# A minibinder for a Saprospiraceae sugar transporter

The target is a sugar transporter from a Saprospiraceae bacterium, possibly a single domain of it.

Target sequence: MSKILIFCFASVLSFFSNAQNNAPLDPVKWFYVAQKTADGEYNLLITANIEKKWNIYSQYLPSNDGPVATTFSFEKDNIAELVGKTTEDGHKKEGFDEMFGMNVVKFTDKVVFTQKVKVKKGTKSIKGVVNYMCCDSEMCLPPKDVSFEILL

Starting minibinder: EKKIIDSIEYDDGKIQYSAVQQGNIVKLLMLADDIDSKEEFKKLAREKFEEIAKEYNLKLVKEKIKGIKPGFYQAFYKYKIQ

This is the structural model for those sequences.
Amino acid sequence: MSKILIFCFASVLSFFSNAQNNAPLDPVKWFYVAQKTADGEYNLLITANIEKKWNIYSQYLPSNDGPVATTFSFEKDNIAELVGKTTEDGHKKEGFDEMFGMNVVKFTDKVVFTQKVKVKKGTKSIKGVVNYMCCDSEMCLPPKDVSFEILL
Amino acid sequence: EKKIIDSIEYDDGKIQYSAVQQGNIVKLLMLADDIDSKEEFKKLAREKFEEIAKEYNLKLVKEKIKGIKPGFYQAFYKYKIQ
């Protein structure tokens, strides 16, 4: 009668042990807040806090030849309209990047991405994904997706 | 429109890569540790990425291989969708 409980615990322990042992390097921490601007209208503020010596890249690079640009994908179920482009406000560096051999736009320390949205009636949150690539002077990490849910 | 096409991390954490599509461009980045030589790393990267290139009908545009430290390598590949 107790054999079934032992089997379930073993599966759960294996999952948690693997997660603890293989935590990835993560030099970028994401923070999210919504600011109401009118009935059914919000600014979604998406903040990247970036560890010293690391950078991420602008959404708006001069070409696709270089690093992976930051991008946002918002789940459309609750969105009536994405208004304009996602804007960027942060510690910006523009210029020639020796790692990629081209001019780039990148952010260090902190950057706030702002997307204005009109939401469907009764909407309580907006879900999405940010994809980004981070580099330091020596290496880049493979691009990652970070899922988010922003409470309105 | 951008999407992750493929992403793998092996159990020992020594090899990881990500493939990202941006319009008609696909960018692949691999990190690998505990690799005996740059030549072995390049072979590994080519083998993994040729499978993706065949699946999505991709043409190689740029290959960049970098040694981070002995036994630790980075590959960056850019492809164009045909």

Every structure and binding effect described here is predicted by computation, not measured.

## p.Gln22Lys

With p.Gln22Lys in the binder's second strand, predicted affinity is essentially unchanged. Gln22 only grazes target Asn64, whereas Lys22 makes a backbone hydrogen bond to it. The binder shifts, and its Lys27 also gains a hydrogen bond to Asn64, without evident benefit. The starting design remains the baseline.

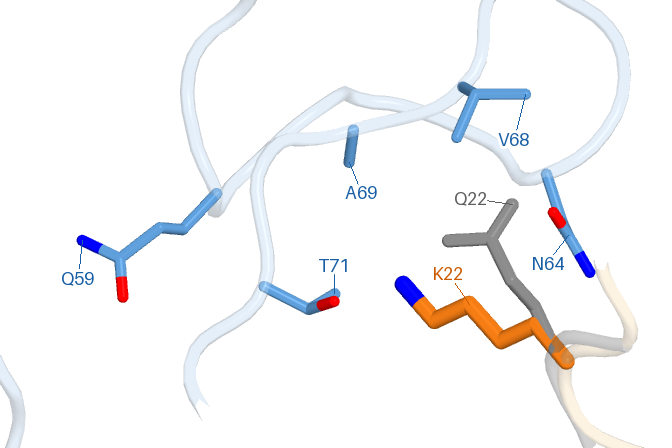
The p.Gln22Lys site near target Asn64, Val68 and Ala69, with the old side chain gray, the new one orange and the target blue. In every panel, a dashed line is a polar contact in that particular model; the discussion ignores those that don't recur across predictions.

## p.Ile4Lys and p.Gln16Tyr

Together, p.Ile4Lys and p.Gln16Tyr have a neutral predicted effect. The binder's loop residue Ile4 rests against target Asp145, but Lys4 finds no lasting partner despite its complementary charge. In the second strand, Tyr16 meets target Pro142 just as glutamine does. Neither mutation is kept.

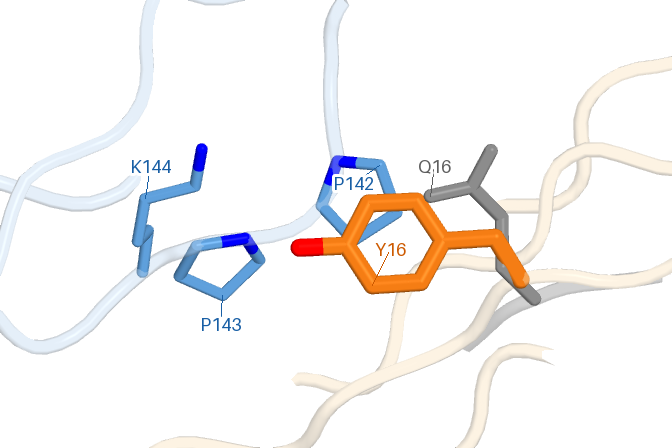
The p.Gln16Tyr site beside target Pro142, Pro143 and Lys144.

## p.Ile68His

The p.Ile68His candidate is a poorer predicted binder. Ile68, in the binder's fourth strand, lies against target Met139. In a shifted arrangement, histidine retains that contact and also touches Glu138, hydrogen-bonding to its backbone. The methionine may prefer an aliphatic neighbor to a polar ring, even one offering an extra bond. Isoleucine stays.

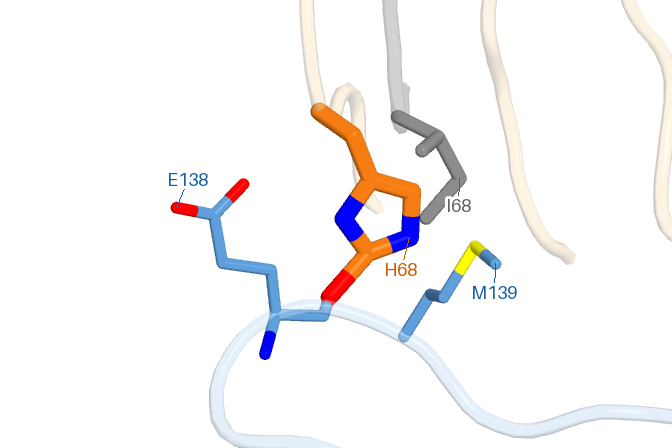
The p.Ile68His site with target Glu138 and Met139.

## p.Gln16Ala

Predicted affinity holds about level with p.Gln16Ala. The shortened side chain leaves target Pro142, and the repositioned binder brings Ala16 against target Phe15 and its own Leu31 and Phe72 against target Phe16. These new hydrophobic contacts may offset the loss, or Gln16 may contribute little. The baseline stands.

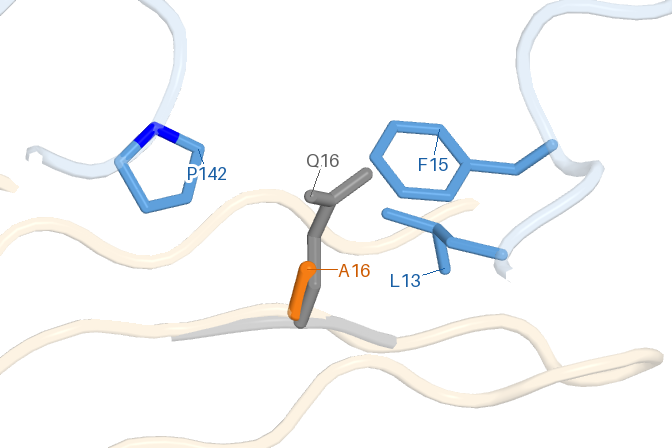
The p.Gln16Ala site with target Leu13, Phe15 and Pro142, the old binder superimposed on the new pose.

## p.Lys14Asp

Predicted affinity rises sharply with p.Lys14Asp, a charge reversal in a binder loop. Neither residue has a stable contact with the target, so the effect is presumably indirect. The binder resettles: its Gln22 now touches target Val68 and hydrogen-bonds to the Ala69 backbone. Less favorably, binder Ser18 leaves target Pro142, and binder Glu9 approaches the like-charged target Asp145. The contacts do not fully explain the gain. This candidate becomes the baseline.

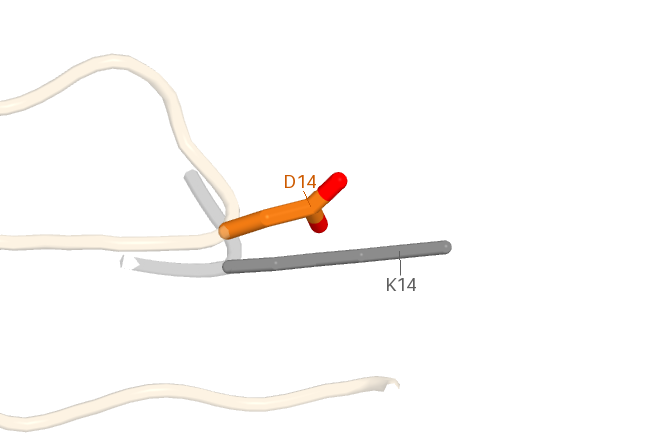
The p.Lys14Asp site, with no target residue close enough to be drawn.

## p.Tyr17Arg

The p.Tyr17Arg candidate underperforms badly in silico. Both residues merely brush target Pro142, and the accompanying shift even separates binder Glu9 from target Asp145, so the contacts offer no explanation. Tyrosine may support the binder's second strand from within the fold, a role ill suited to a flexible cation. It is retained.

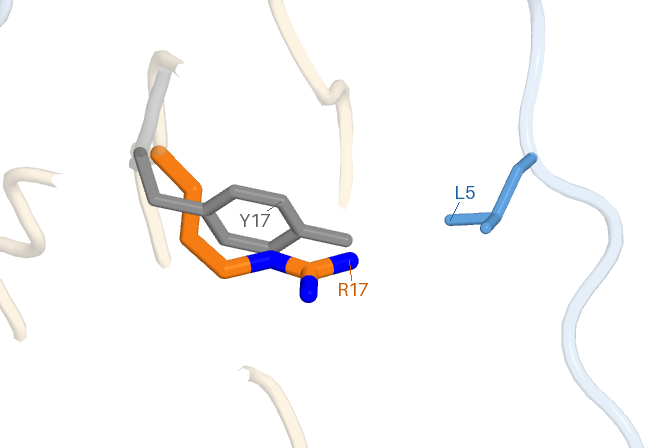
The p.Tyr17Arg site with target Leu5, the old binder superimposed on the new pose.

## p.Leu29Ile

The predicted effect of p.Leu29Ile, in the binder's third strand, is positive. Leucine contacts target Cys140 and Pro142, while isoleucine covers Pro142 and Pro143. Binder Phe76 now reaches Cys140, although binder Gln22 loses target Val68. Branching at the beta carbon suits a strand and may fit the adjacent proline rings more closely. Ile29 joins Asp14 in the baseline.

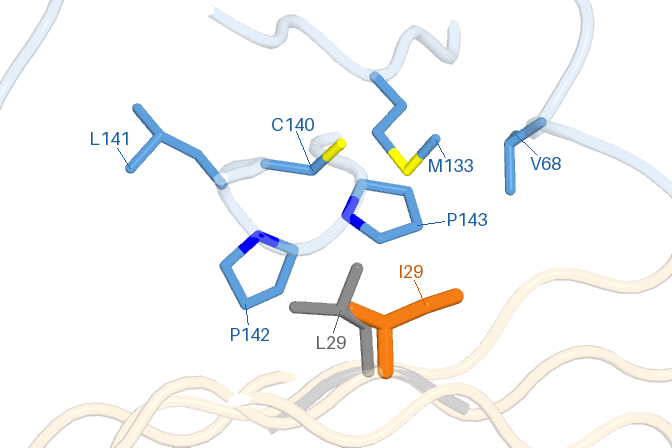
The p.Leu29Ile site with target Cys140, Pro142 and Pro143.

## p.Ser18Asn

Predicted affinity falls steeply with p.Ser18Asn. Both side chains hydrogen-bond from the second strand to the backbone of target Pro143, but with asparagine the binder shifts and its Glu9 loses a hydrogen bond to the target's Asp145 backbone. The longer amide probably cannot make serine's bond at the same spacing. Serine stays.

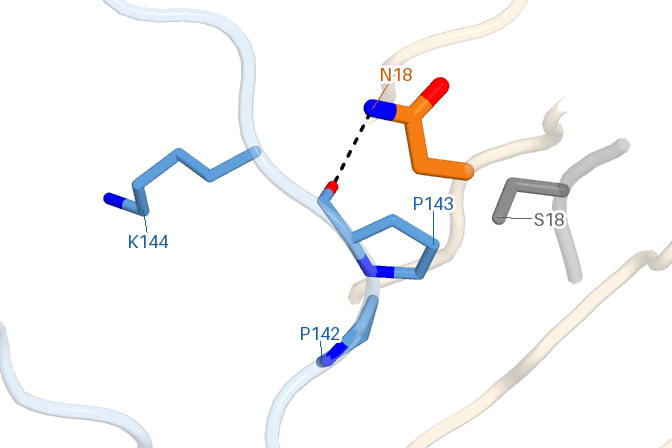
The p.Ser18Asn site with target Pro142, Pro143 and Lys144.

## p.Lys78Leu

In silico, p.Lys78Leu performs on a par with the baseline. Lys78, in the binder's fifth strand, touches and hydrogen-bonds to target Asn64 and forms a salt bridge with Asp65; leucine simply leans on Asp65. Elsewhere, binder Ser18 gains target Pro142 and Pro143, binder Glu9 gains target Lys144, and binder Phe76 loses target Cys140. The salt bridge appears dispensable, perhaps because water competes for both charges. The mutation is not adopted.

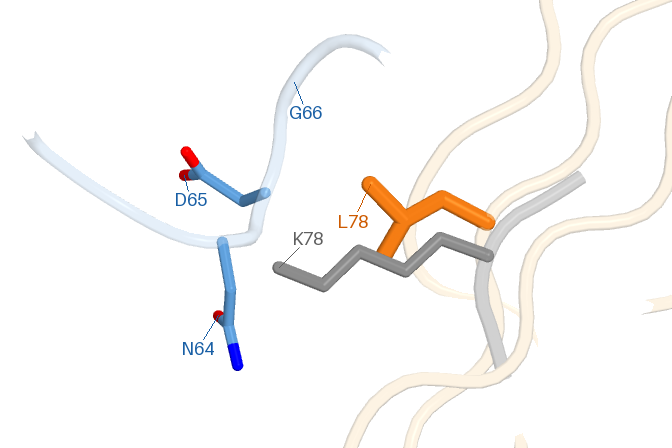
The p.Lys78Leu site with target Asn64, Asp65 and Gly66.

## p.Ile25Leu and p.Leu31Tyr

Combining p.Ile25Leu and p.Leu31Tyr, both in the third strand, gives a much poorer predicted binder. Position 25 touches target Asn64 either way. Tyr31 keeps leucine's contacts with target Met139 and Pro142 and adds Leu141, while the binder moves. A bulky phenol may crowd this nonpolar patch, but the candidate cannot separate the two mutations. The baseline is unchanged.

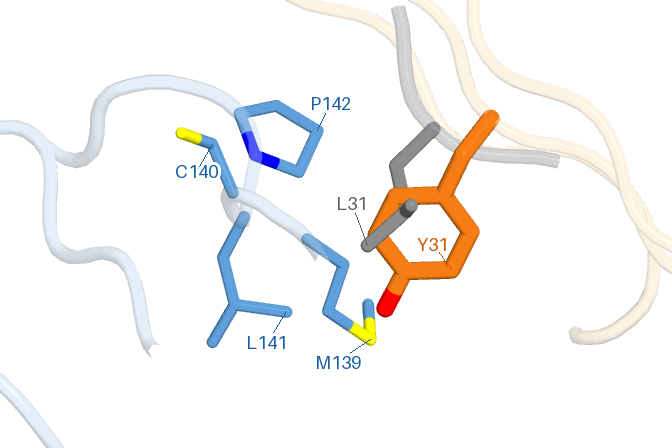
The p.Leu31Tyr site along target Met139, Cys140, Leu141 and Pro142.

## p.Val20Phe

The predicted effect of p.Val20Phe is strongly negative. Val20, in the binder's second strand, sits against target Val68; phenylalanine reaches Pro143 as well. The wider contact does not help, which suggests that the space fits a compact branched side chain better than a rigid ring. Valine is kept.

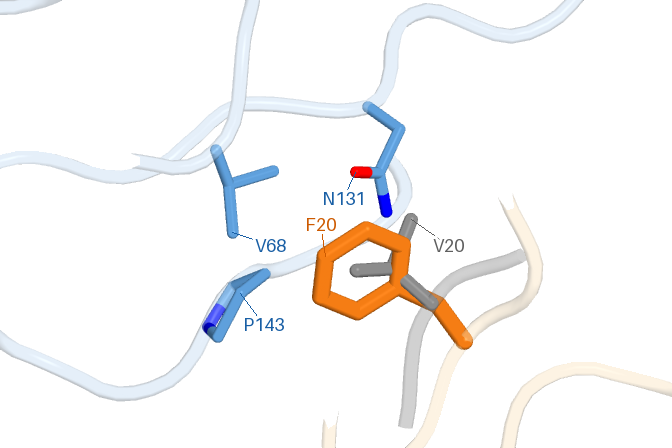
The p.Val20Phe site with target Val68, Asn131 and Pro143.

## p.Ile29Phe

With p.Ile29Phe, predicted affinity falls. The ring keeps isoleucine's contacts with target Pro142 and Pro143 and extends to Val68 and Met133. However, binder Gln74 and Phe76 both stop packing against target Cys140. The added bulk plausibly disturbs the neighboring fit, and Ile29 remains.

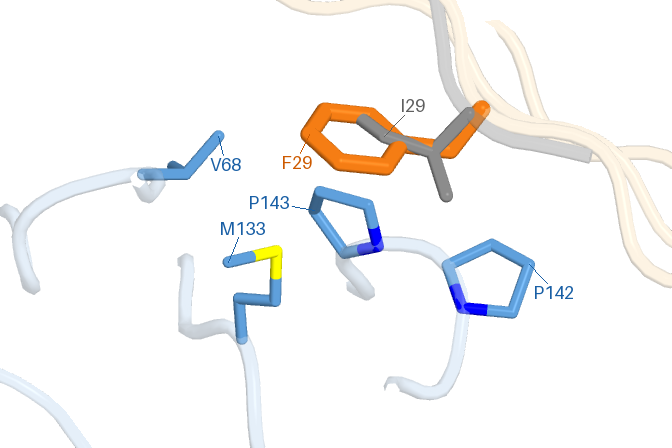
The p.Ile29Phe site with target Val68, Met133, Pro142 and Pro143.

## p.Phe76Ile

The p.Phe76Ile candidate is a far poorer predicted binder. From the fifth strand, Phe76 spans target Phe100 and Cys140, whereas isoleucine scarcely reaches Phe100 and misses Cys140. Here the ring's length and flat face seem necessary, and hydrophobicity alone is not enough. Phenylalanine is retained.

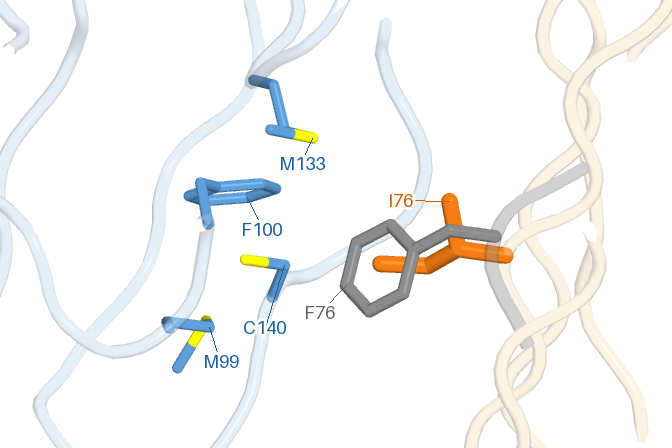
The p.Phe76Ile site with target Met99, Phe100, Met133 and Cys140.

## p.Asp11Asn

Removing a first-strand charge with p.Asp11Asn leaves predicted affinity about the same. Neither side chain engages the target consistently, and a new contact between binder Ser18 and target Pro143 brings no clear gain. Unlike the reversal at binder position 14, this charge change seems to matter little. It is not kept.

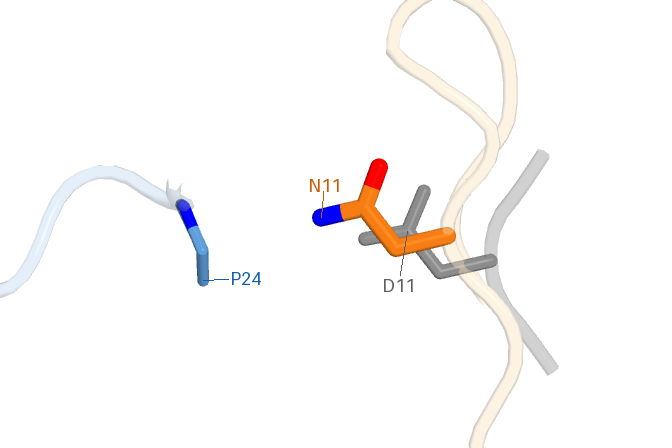
The p.Asp11Asn site with target Pro24.

## p.Ile25Leu and p.Lys78Asn

The candidate carrying p.Ile25Leu and p.Lys78Asn outperforms the baseline in silico. Leu25 touches target Asp65 in addition to Asn64. Asn78 trades lysine's salt bridge and Asn64 contacts for a hydrogen bond to the Asp65 backbone. Binder Glu9 and Ser18 also gain contacts, but the same ones accompany the neutral p.Lys78Leu. The pair may fit this target loop more snugly, though neither mutation can be credited alone. Both enter the baseline.

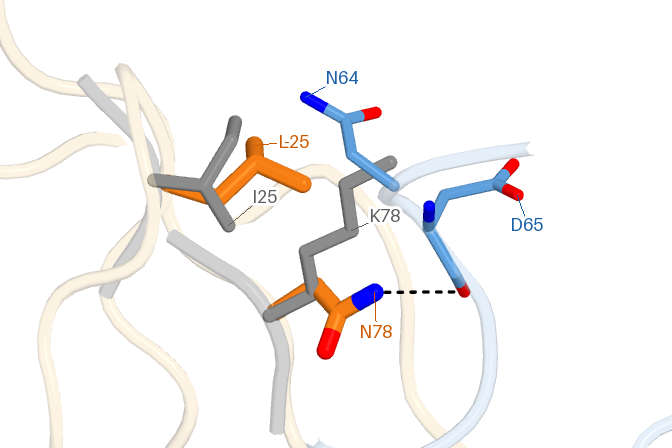
The p.Lys78Asn and p.Ile25Leu sites with target Asn64 and Asp65.

## p.Ile29Leu

Restoring leucine with p.Ile29Leu has a negative predicted effect. The side chain exchanges target Pro143 for Cys140, and binder Phe76 loses Cys140 while gaining target Gly66. As with Phe29, the pattern suggests that isoleucine covers the prolines while leaving room for Phe76. Ile29 stays.

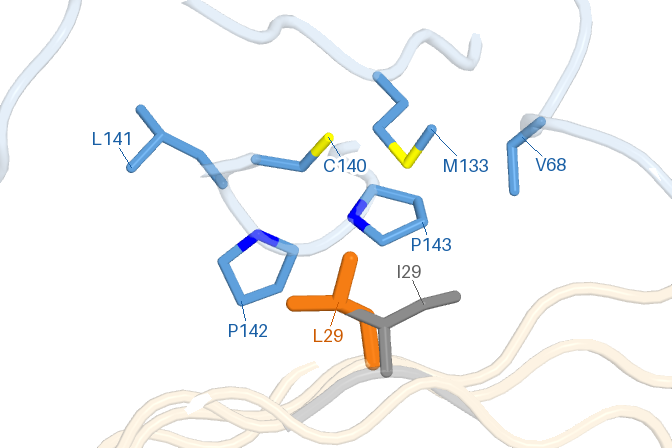
The p.Ile29Leu site with target Cys140, Pro142 and Pro143.

## What the predictions favor

The best design carries p.Lys14Asp, p.Ile25Leu, p.Leu29Ile and p.Lys78Asn. It is a far better predicted binder than the starting design, with a confidently modelled interface.

Final minibinder: EKKIIDSIEYDDGDIQYSAVQQGNLVKLIMLADDIDSKEEFKKLAREKFEEIAKEYNLKLVKEKIKGIKPGFYQAFYNYKIQ

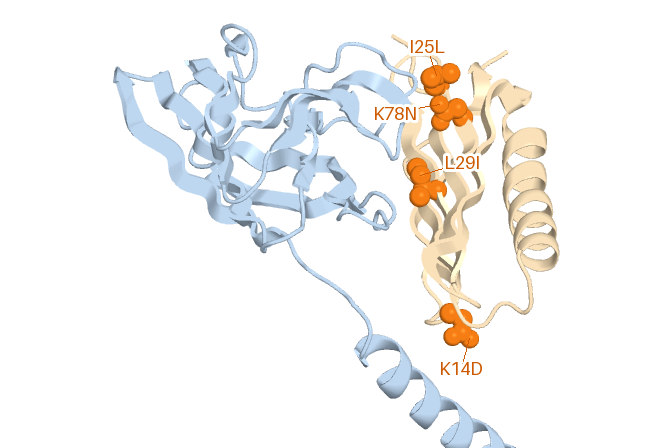
The final complex, with the target pale blue, the binder pale orange and side chains that differ from the start as orange spheres.

The predictions favor closely sized nonpolar side chains against the target's Met139–Pro143 loop and nearby Val68 and Phe100. On the binder, that means compact Val20 at Val68, beta-branched Ile29 on the prolines, aliphatic Ile68 at Met139, and aromatic Phe76 across Phe100 and Cys140. Leu31 and Phe72 complete the packing around Met139.

Polar binder residues mainly engage the target's backbone: small Ser18 at Pro143, Gln22 at Ala69, Gln74 at Cys140, and Lys27 along Asn64, Gly66 and Pro67. Leu25 and Asn78 are favored as a pair at target Asn64 and Asp65, where a salt bridge appears unnecessary. Binder Asp14 and Tyr17 are preferred despite little or no direct contact.

The predictions argue against phenylalanine at binder positions 20 and 29, a larger residue at 18, a polar ring at 68, a smaller residue at 76 and, less certainly, tyrosine at 31. On this surface, fit appears to matter more than additional contacts.